Amino acid replacements in a minibinder against a DUF371 protein

The target is a DUF371 domain-containing protein from Methanomicrobiales.

Target sequence: MKNLPCERLICYGHSNVRALHRSTFEITKEESLTSSGTCIIAIQADKGICELDSKFRTALASDSALLVTTLTAGTESCTIKARGSSRLILNHPTDLVWRRSSYIDSRTIAIHADNTAETLPRNLVAALVKEEKMTVDMKIFTIPEEERSSVPQIQAFFHNFV

Starting binder sequence: NLKEEFVKLLLKLAAEGKPSEQSKRFEKLGKLAKGKEREFSNLIDELVLYAEEGEKEKARKQAEKIYDFLEEKIEGEKLQEEIEKLKKKVAEN

The two are predicted to dock like this:
């Protein structure tokens, strides 16, 4: 019986969380946040990308990887779907960035995300502004061959899992 | 002028389908933004997203914004040198 690659982070909101960036959201190990950091939704993460489990990082660094991220703070939660890639670097010591675009640098954990800082539920953001503890649960699925050629088809694929 | 040349170069990089080369070139430029690497990364991400969305005018304006950001951080002769290096690397591929 196969186990899905998974990982978990613990992090915290901050009173300066704005969550207004239209193209990304970010979680970081850094211990402070100013209001100008509109992509950062949580700080004091207990792991950076380079500290994630090696099996998880290997699975994520594949063009067939679908990353499903569940953010939970207090009673609020949100699930984000995004893609891995064979181009992922996954070596950043402090930052984890989910991108709506296909852009990859050392901070990038996933691309083609269906949510960004500005699209996250505002009730979740409000919990983060109150400095709530957040769990970040990540699972990696393999995208079936018929869906791999089209990112918009990921939504149809997931109807069968929920 | 240098700004127009840089904008054309960024638009070419954002629109072309050699993703590993794109990452390397933007990362190199990002090192010029000492202490502001996150902000640079976000500016580039928005450029790439506009290009993917087919928003040509917004992409052009974003590339101009990236130039202005770098010009503010870097001495003009240094910026010119780095743009010429990038231009040559892109031409080699």
């Amino acid at each position: 019986m196969k186990n899905l690659p998974c990982e978990r982070l613990i992090c915290y909101g901050h009173s300066n969380v704005r969550a207004l960036h239209r193209s990304t959201f970010e979680i970081t190990k850094e211990e402070s946040l100013t209001s100008s950091g509109t992509c950062i939704i949580a700080i004091q993460a207990d792991k950076g990308i380079c500290e994630l489990d090696s099996k998880f990082r290997t699975a994520l660094a594949s063009d067939s990887a679908l990353l499903v991220t569940t953010l939970t703070a207090g009673t609020e939660s949100c699930t984000i779907k995004a893609r891995g890639s064979s181009r992922l670097i996954l070596n950043h010591p402090t930052d984890l960035v989910w991108r709506r675009s296909s852009y990859i640098d050392s901070r990038t954990i996933a691309i083609h995300a269906d949510n960004t800082a500005e699209t996250l539920p505002r009730n979740l953001v409000a919990a983060l502004v109150k400095e709530e503890k957040m769990t970040v649960d990540m699972k990696i699925f393999t995208i079936p061959e018929e869906e791999r050629s089209s990112v918009p088809q990921i939504q149809a694929f997931f109807h069968n899992f929920v | 002028n240098l700004k127009e040349e840089f904008v054309k170069l960024l638009l070419k990089l954002a629109a072309e389908g050699k993703p590993s080369e794109q990452s390397k070139r933007f990362e190199k430029l990002g090192k010029l933004a000492k202490g502001k690497e996150r902000e640079f990364s976000n500016l580039i991400d928005e450029l790439v997203l506009y290009a993917e969305e087919g928003e040509k005018e917004k992409a052009r304006k974003q590339a101009e914004k990236i130039y202005d950001f770098l010009e503010e951080k870097i001495e003009g002769e240094k910026l010119q040198e780095e743009i010429e290096k990038l231009k040559k690397k892109v031409a080699e591929n």

All structures and binding effects described here are computed predictions, and confirming them would take experiments.

1. The first mutant combines S20E and E46I, and its predicted affinity is lower than that of the parent, the best design so far. Glu20 rests against target Arg87 and Ile46 against target His21, both firmer contacts than before, while binder Leu49 loses target Arg22. Isoleucine may be a poor match for this polar loop, although the two replacements cannot be judged separately.

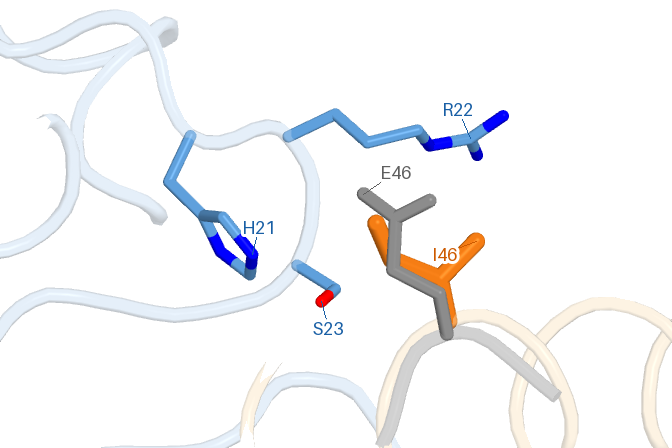
E46I beside target His21, Arg22 and Ser23, with the old side chain in gray, the new one in orange and the target in blue. The close-ups each come from a single predicted structure, whose polar contacts are dashed; some don't hold up in repeat predictions, and the text doesn't count them.

2. A15G with I44V is expected to help, and this mutant becomes the parent. Position 15, in helix 1, has no stable target contact either way, and Val44, in helix 3, leans on target Tyr103 as isoleucine did. The gains lie elsewhere: binder Glu27 hydrogen-bonds to target Ser106, and binder Glu46 gains a salt bridge to target Arg22 and a hydrogen bond to target Ser23. The smaller side chains may let the helices settle differently.

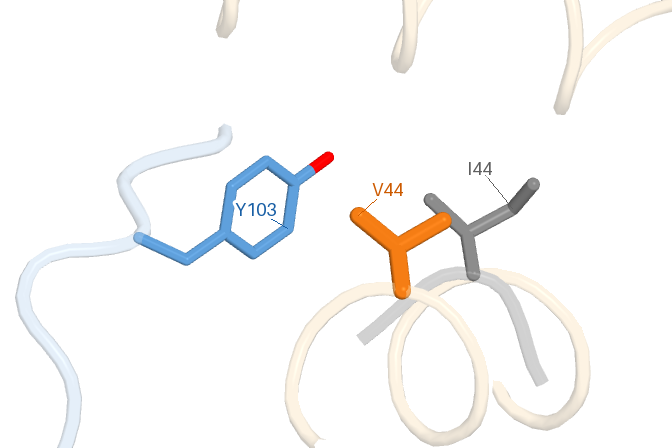
I44V next to target Tyr103.

3. Together, P19H and S41W are predicted to be very harmful. His19 gives up proline's contact with target Arg87. Ser41 hydrogen-bonds to target Arg99, Asp105 and Arg107 in the parent, whereas tryptophan only lies against Arg107. Binder helix 2 also loses hydrogen bonds to the target backbone. A small hydroxyl probably fits this charged cluster much better than a bulky ring.

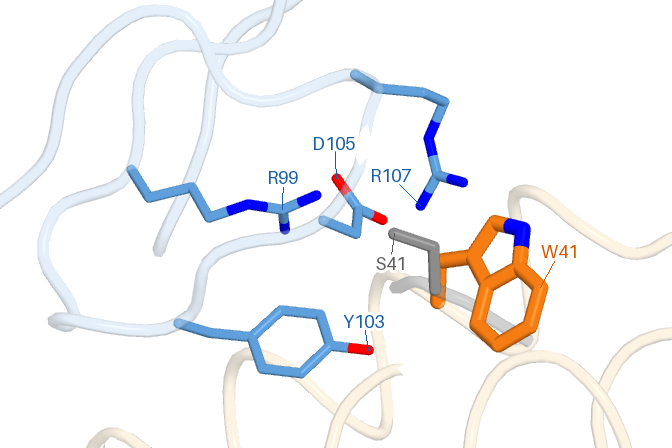
S41W among target Arg99, Tyr103, Asp105 and Arg107.

4. Predicted affinity falls with G15A and D45S. The restored Ala15 stays off the target. Asp45, in helix 3, forms a salt bridge with target Arg99 and hydrogen bonds with target Ser23 and Ser101. Serine still bonds to Arg99 and Ser101 but loses Ser23 and the charge pairing, a plausible source of the decline.

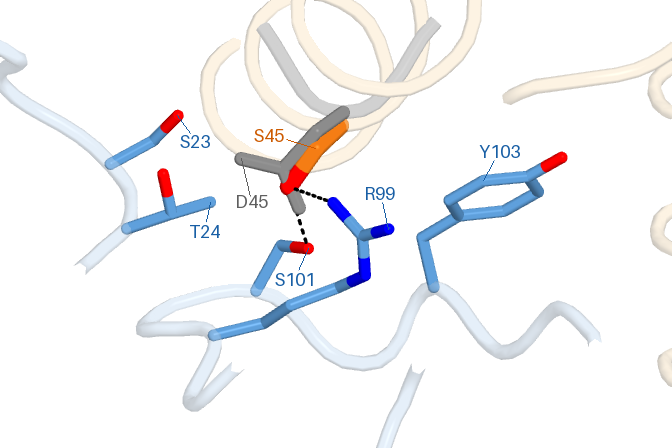
D45S with target Ser23, Thr24, Arg99, Ser101 and Tyr103.

5. The combination of E27D, L49F and E52R is expected to hurt badly. Asp27, one methylene shorter than glutamate, no longer reaches target Ser106. Phe49 keeps target Arg100 and Ser101 but loses leucine's contacts with Arg22 and Ser23. Arg52 finds no lasting partner, where glutamate bonded to both the backbone and side chain of target Ser102. Any of these losses could contribute.

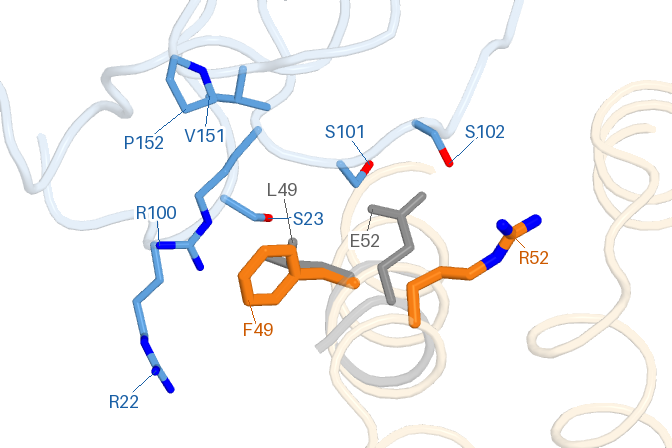
L49F and E52R near target Arg22, Ser23 and Arg100 to Ser102.

6. E16D, Q22F and V48F are together predicted to be harmless but bring no gain, so the parent stays. Asp16 only grazes the target, and Phe22 makes no persistent contact. Phe48 sits against target Tyr103 as valine did, while binder Pro19 gains contact with that ring and binder Phe26 loses it. The surface around Tyr103 seems to accept more than one hydrophobic arrangement.

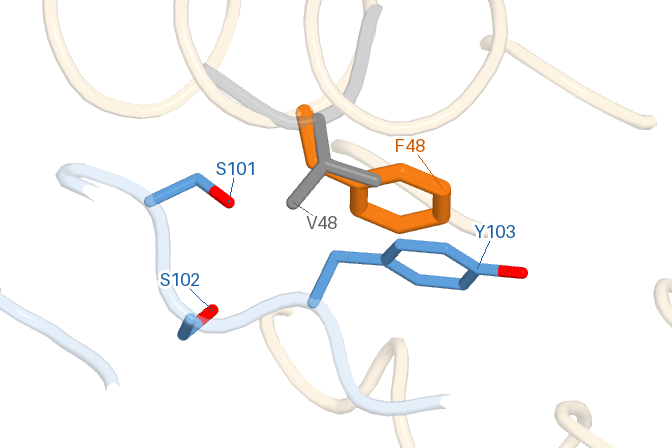
V48F beside target Ser101, Ser102 and Tyr103.

7. With E27R, Y50F and E52K, predicted affinity is much lower. Arg27 reaches target Ile89 and the Ile104 backbone but abandons Ser106. Lys52 loses target Ser101 and Ser102, while Phe50 preserves tyrosine's contact with target Arg22. Binder Ser41 also loses bonds to target Arg99 and Asp105. Glu27 sits near the like-charged target Asp105, yet reversing its charge does not rescue this mutant, perhaps because both glutamates are needed as hydrogen-bond acceptors.

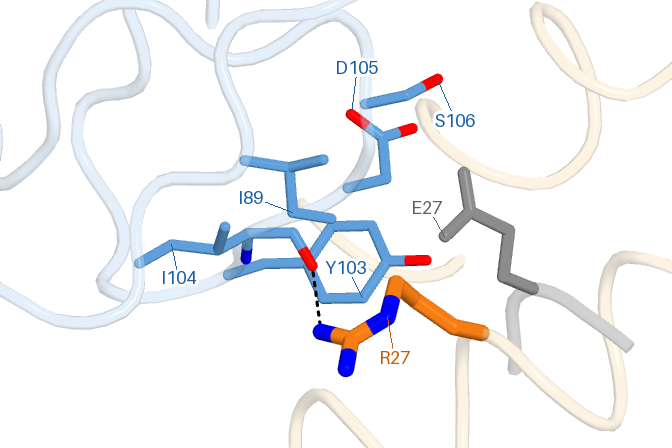
E27R with target Ile89 and Tyr103 to Ser106.

8. A mutant carrying L11Y, F26W and E27N is predicted to be strongly harmful. Tyr11 picks up target Phe158 and Phe161, but Trp26 loses target Tyr103, and Asn27 merely brushes target Asp105, without bonding to Ser106. Binder Ser23 also lets go of the target Ile104 backbone. The new aromatic contacts apparently cannot offset a loosened helix 2.

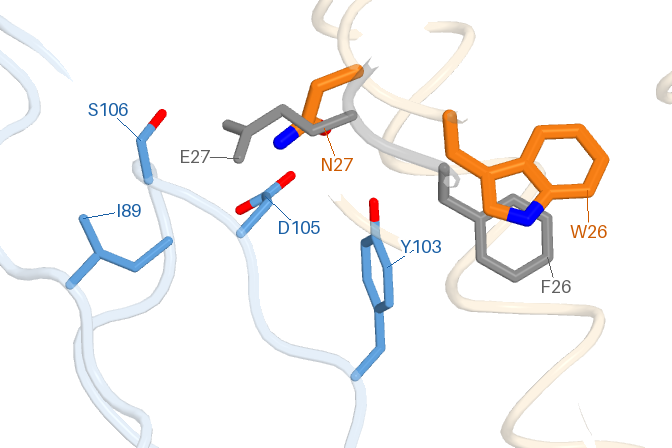
E27N and F26W near target Ile89, Tyr103, Asp105 and Ser106.

9. L11Y, E16L and R38L are expected to hurt severely in combination. Neither Tyr11 nor Leu16 holds on to the target here. Arg38, in helix 3, forms salt bridges with target Glu26, Glu30 and Asp95 and lies against Ile40 and Arg107. Leucine retains only Arg107, and the binder shifts on the target. Leaving the acidic patch without a positive partner is the likeliest cause.

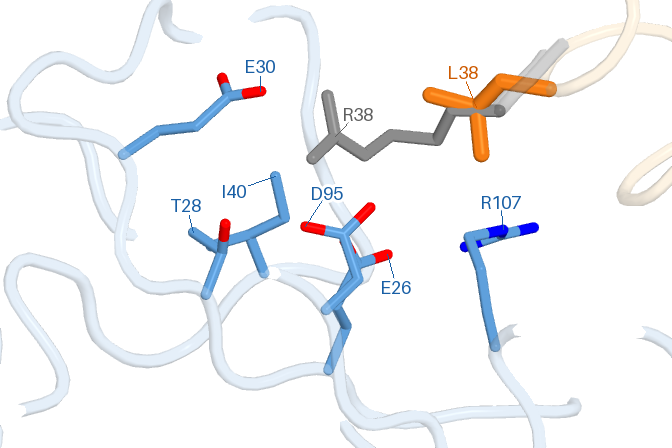
R38L facing target Glu26, Glu30, Ile40, Asp95 and Arg107.

10. Pairing D45E with E53A lowers predicted affinity. Glu45 keeps the salt bridge to target Arg99 but no longer hydrogen-bonds to target Ser23, and binder Ser41 loses its bonds to target Arg99 and Asp105. The longer side chain may disturb this network. Ala53 also gives up a salt bridge to target Arg22, which could matter as well.

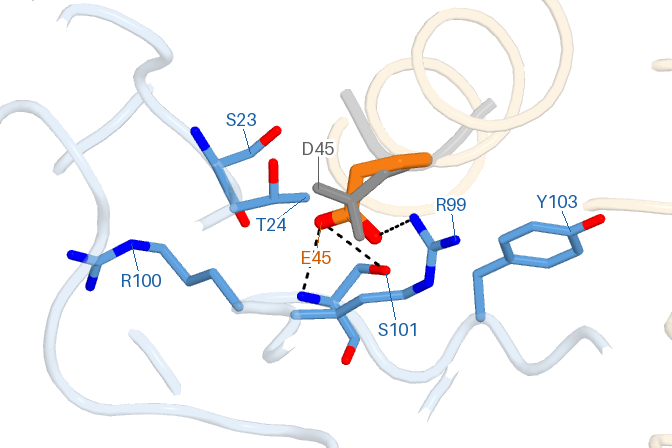
D45E among target Ser23, Thr24, Arg99, Ser101 and Tyr103.

11. Predicted affinity drops sharply for R38N, V44Q and L49F. Asn38, short and neutral, loses arginine's salt bridges and touches only target Arg107. Gln44 adds a hydrogen bond to target Tyr103, while Phe49 loses target Ser101. The resemblance to the R38L mutant points to the missing charge, though the other replacements may share responsibility.

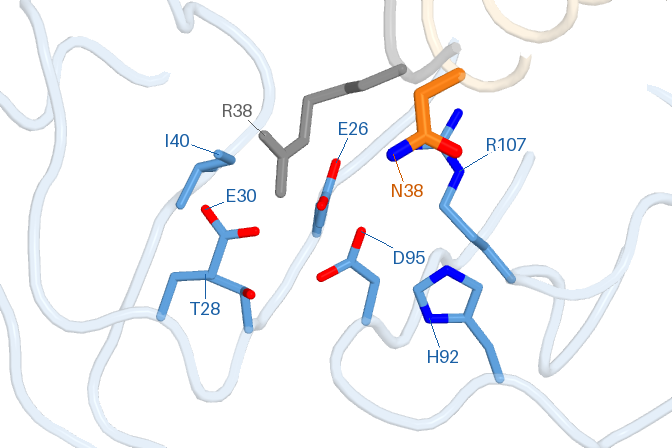
R38N facing target Glu26, Glu30, Ile40, Asp95 and Arg107.

12. S23D plus E52Y is predicted to be highly harmful. Asp23, in helix 2, keeps serine's bond to the target Ile104 backbone and adds a salt bridge to target Arg87. However, Tyr52 leaves target Ser101 and Ser102, and binder Glu27 loses its bond to the target Ser106 backbone. As with arginine and lysine, tyrosine appears unable to stand in for the carboxylate at position 52.

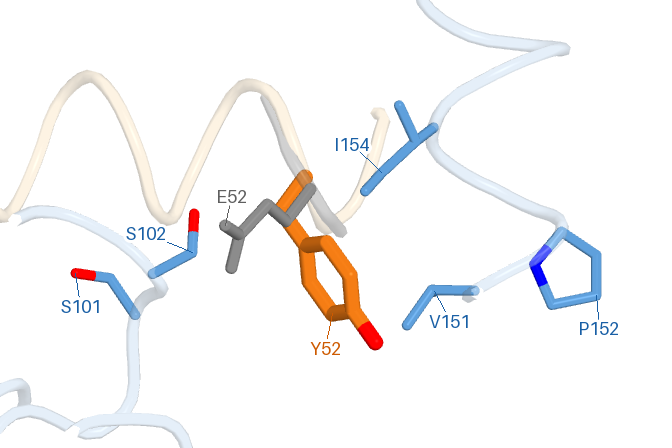
E52Y near target Ser101, Ser102 and Ile154.

13. N42L and K56I leave predicted affinity about the same, and the parent is kept. Leu42, in helix 3, trades asparagine's contact with target His21 for one with Cys39, while position 56, in helix 4, stays clear of the target. Asparagine's amide seems dispensable here.

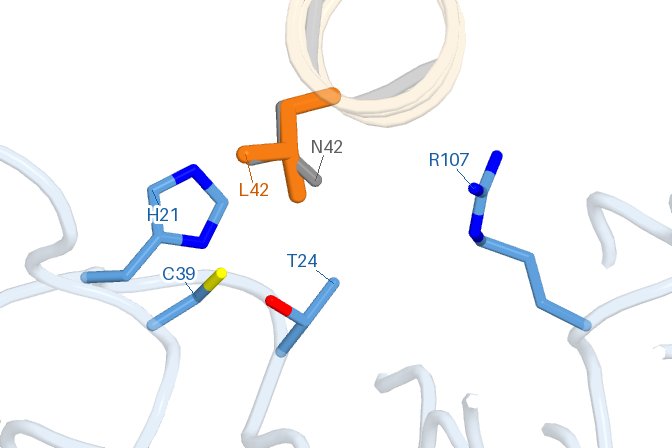
N42L with target His21, Thr24, Cys39 and Arg107.

14. The mutant with L11V, R38E and E46D is expected to hurt binding. Val11 touches target Phe161, and Asp46 hydrogen-bonds to target His21 and Ser23 but loses the Arg22 salt bridge. Glu38 now faces like charges on target Glu26 and Asp95, though it pairs with Arg107. That pairing may explain why the penalty is milder than in the mutants with leucine or asparagine there.

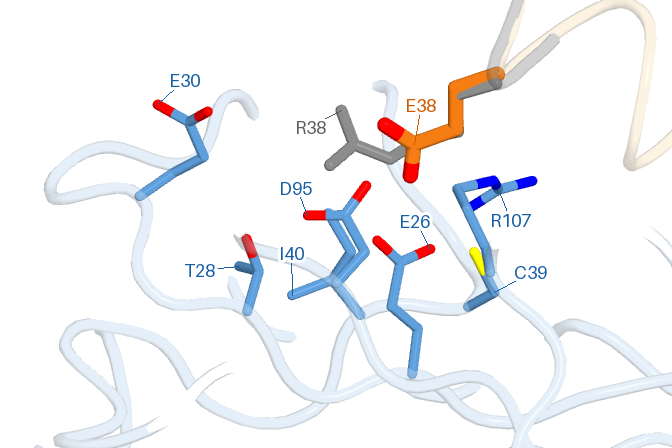
R38E among target Glu26, Glu30, Asp95 and Arg107.

15. Predicted affinity is higher with P19A, K56E and K85E, and all three are carried forward into a new parent. Ala19, in helix 2, rests on target Tyr103, whereas proline touched Arg87. Binder Ser20 takes over from binder Ser23 in bonding to the target Ile104 backbone, and binder Glu46 loses its salt bridge to target Arg22. Glu56 and Glu85 have no stable target contacts. Removing proline may reseat helix 2, or the added negative charge may suit this arginine-rich site from a distance.

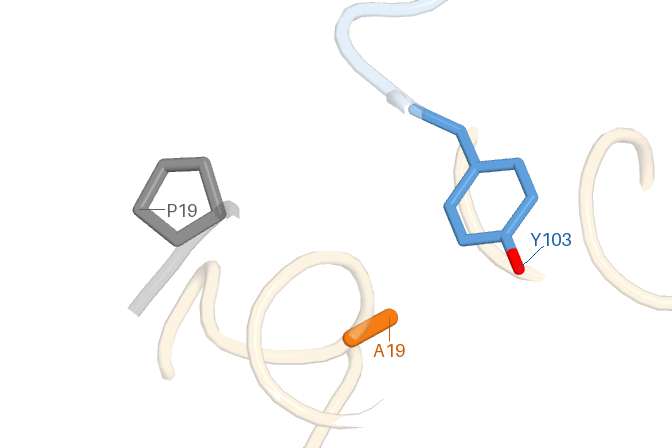
P19A beside target Tyr103, with the old binder superimposed on the new pose.

16. N42D, A51V and E56W are predicted to be harmful as a set. Asp42 gains a salt bridge to target Arg107 but approaches the like-charged target Glu26. Val51 and Trp56 do not engage the target. Binder Ala19 loses target Tyr103 and binder Ser20 loses target Ile104, so the cost could come from charge repulsion or from the rearranged helix 2.

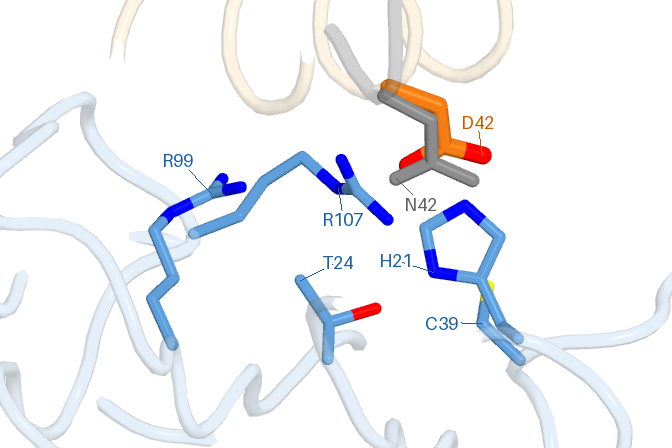
N42D with target His21, Thr24, Cys39, Arg99 and Arg107.

The best design overall is mutant 15, which carries A15G, P19A, I44V, K56E and K85E. Its modelled interface is confident, and its predicted affinity is far higher than that of the starting binder.

Final binder sequence: NLKEEFVKLLLKLAGEGKASEQSKRFEKLGKLAKGKEREFSNLVDELVLYAEEGEEEKARKQAEKIYDFLEEKIEGEKLQEEIEELKKKVAEN

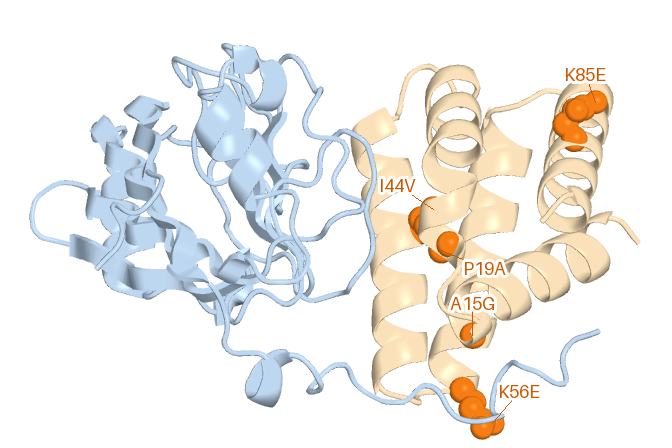
The final complex, with the target in pale blue, the binder in pale orange and side chains that differ from the start as orange spheres.

For this target, the predictions favor a binder whose helix 3 closely matches a largely polar surface, although every mutant changes several positions and individual roles remain inferences. Position 38 favors arginine, facing target Glu26, Glu30 and Asp95. A small hydroxyl at 41 and aspartate at 45 suit the network around target Arg99. Leucine at 49 bridges the target loops containing Arg22 and Ser101, and glutamate at 52 bonds to target Ser102, as glutamate at 27, in helix 2, does to target Ser106.

Hydrophobic side chains at binder positions 19, 26, 44 and 48 surround target Tyr103, with alanine at 19 and valine at 44 in the best design. Position 48 tolerates phenylalanine, and position 42 tolerates leucine. The predictions argue against bulk at 41 or 49, against changing the length or charge of the acids at 27, 45, 46 and 52, and against removing the positive charge at 38. New salt bridges or aromatic contacts are not expected to pay when they come at the expense of this polar network.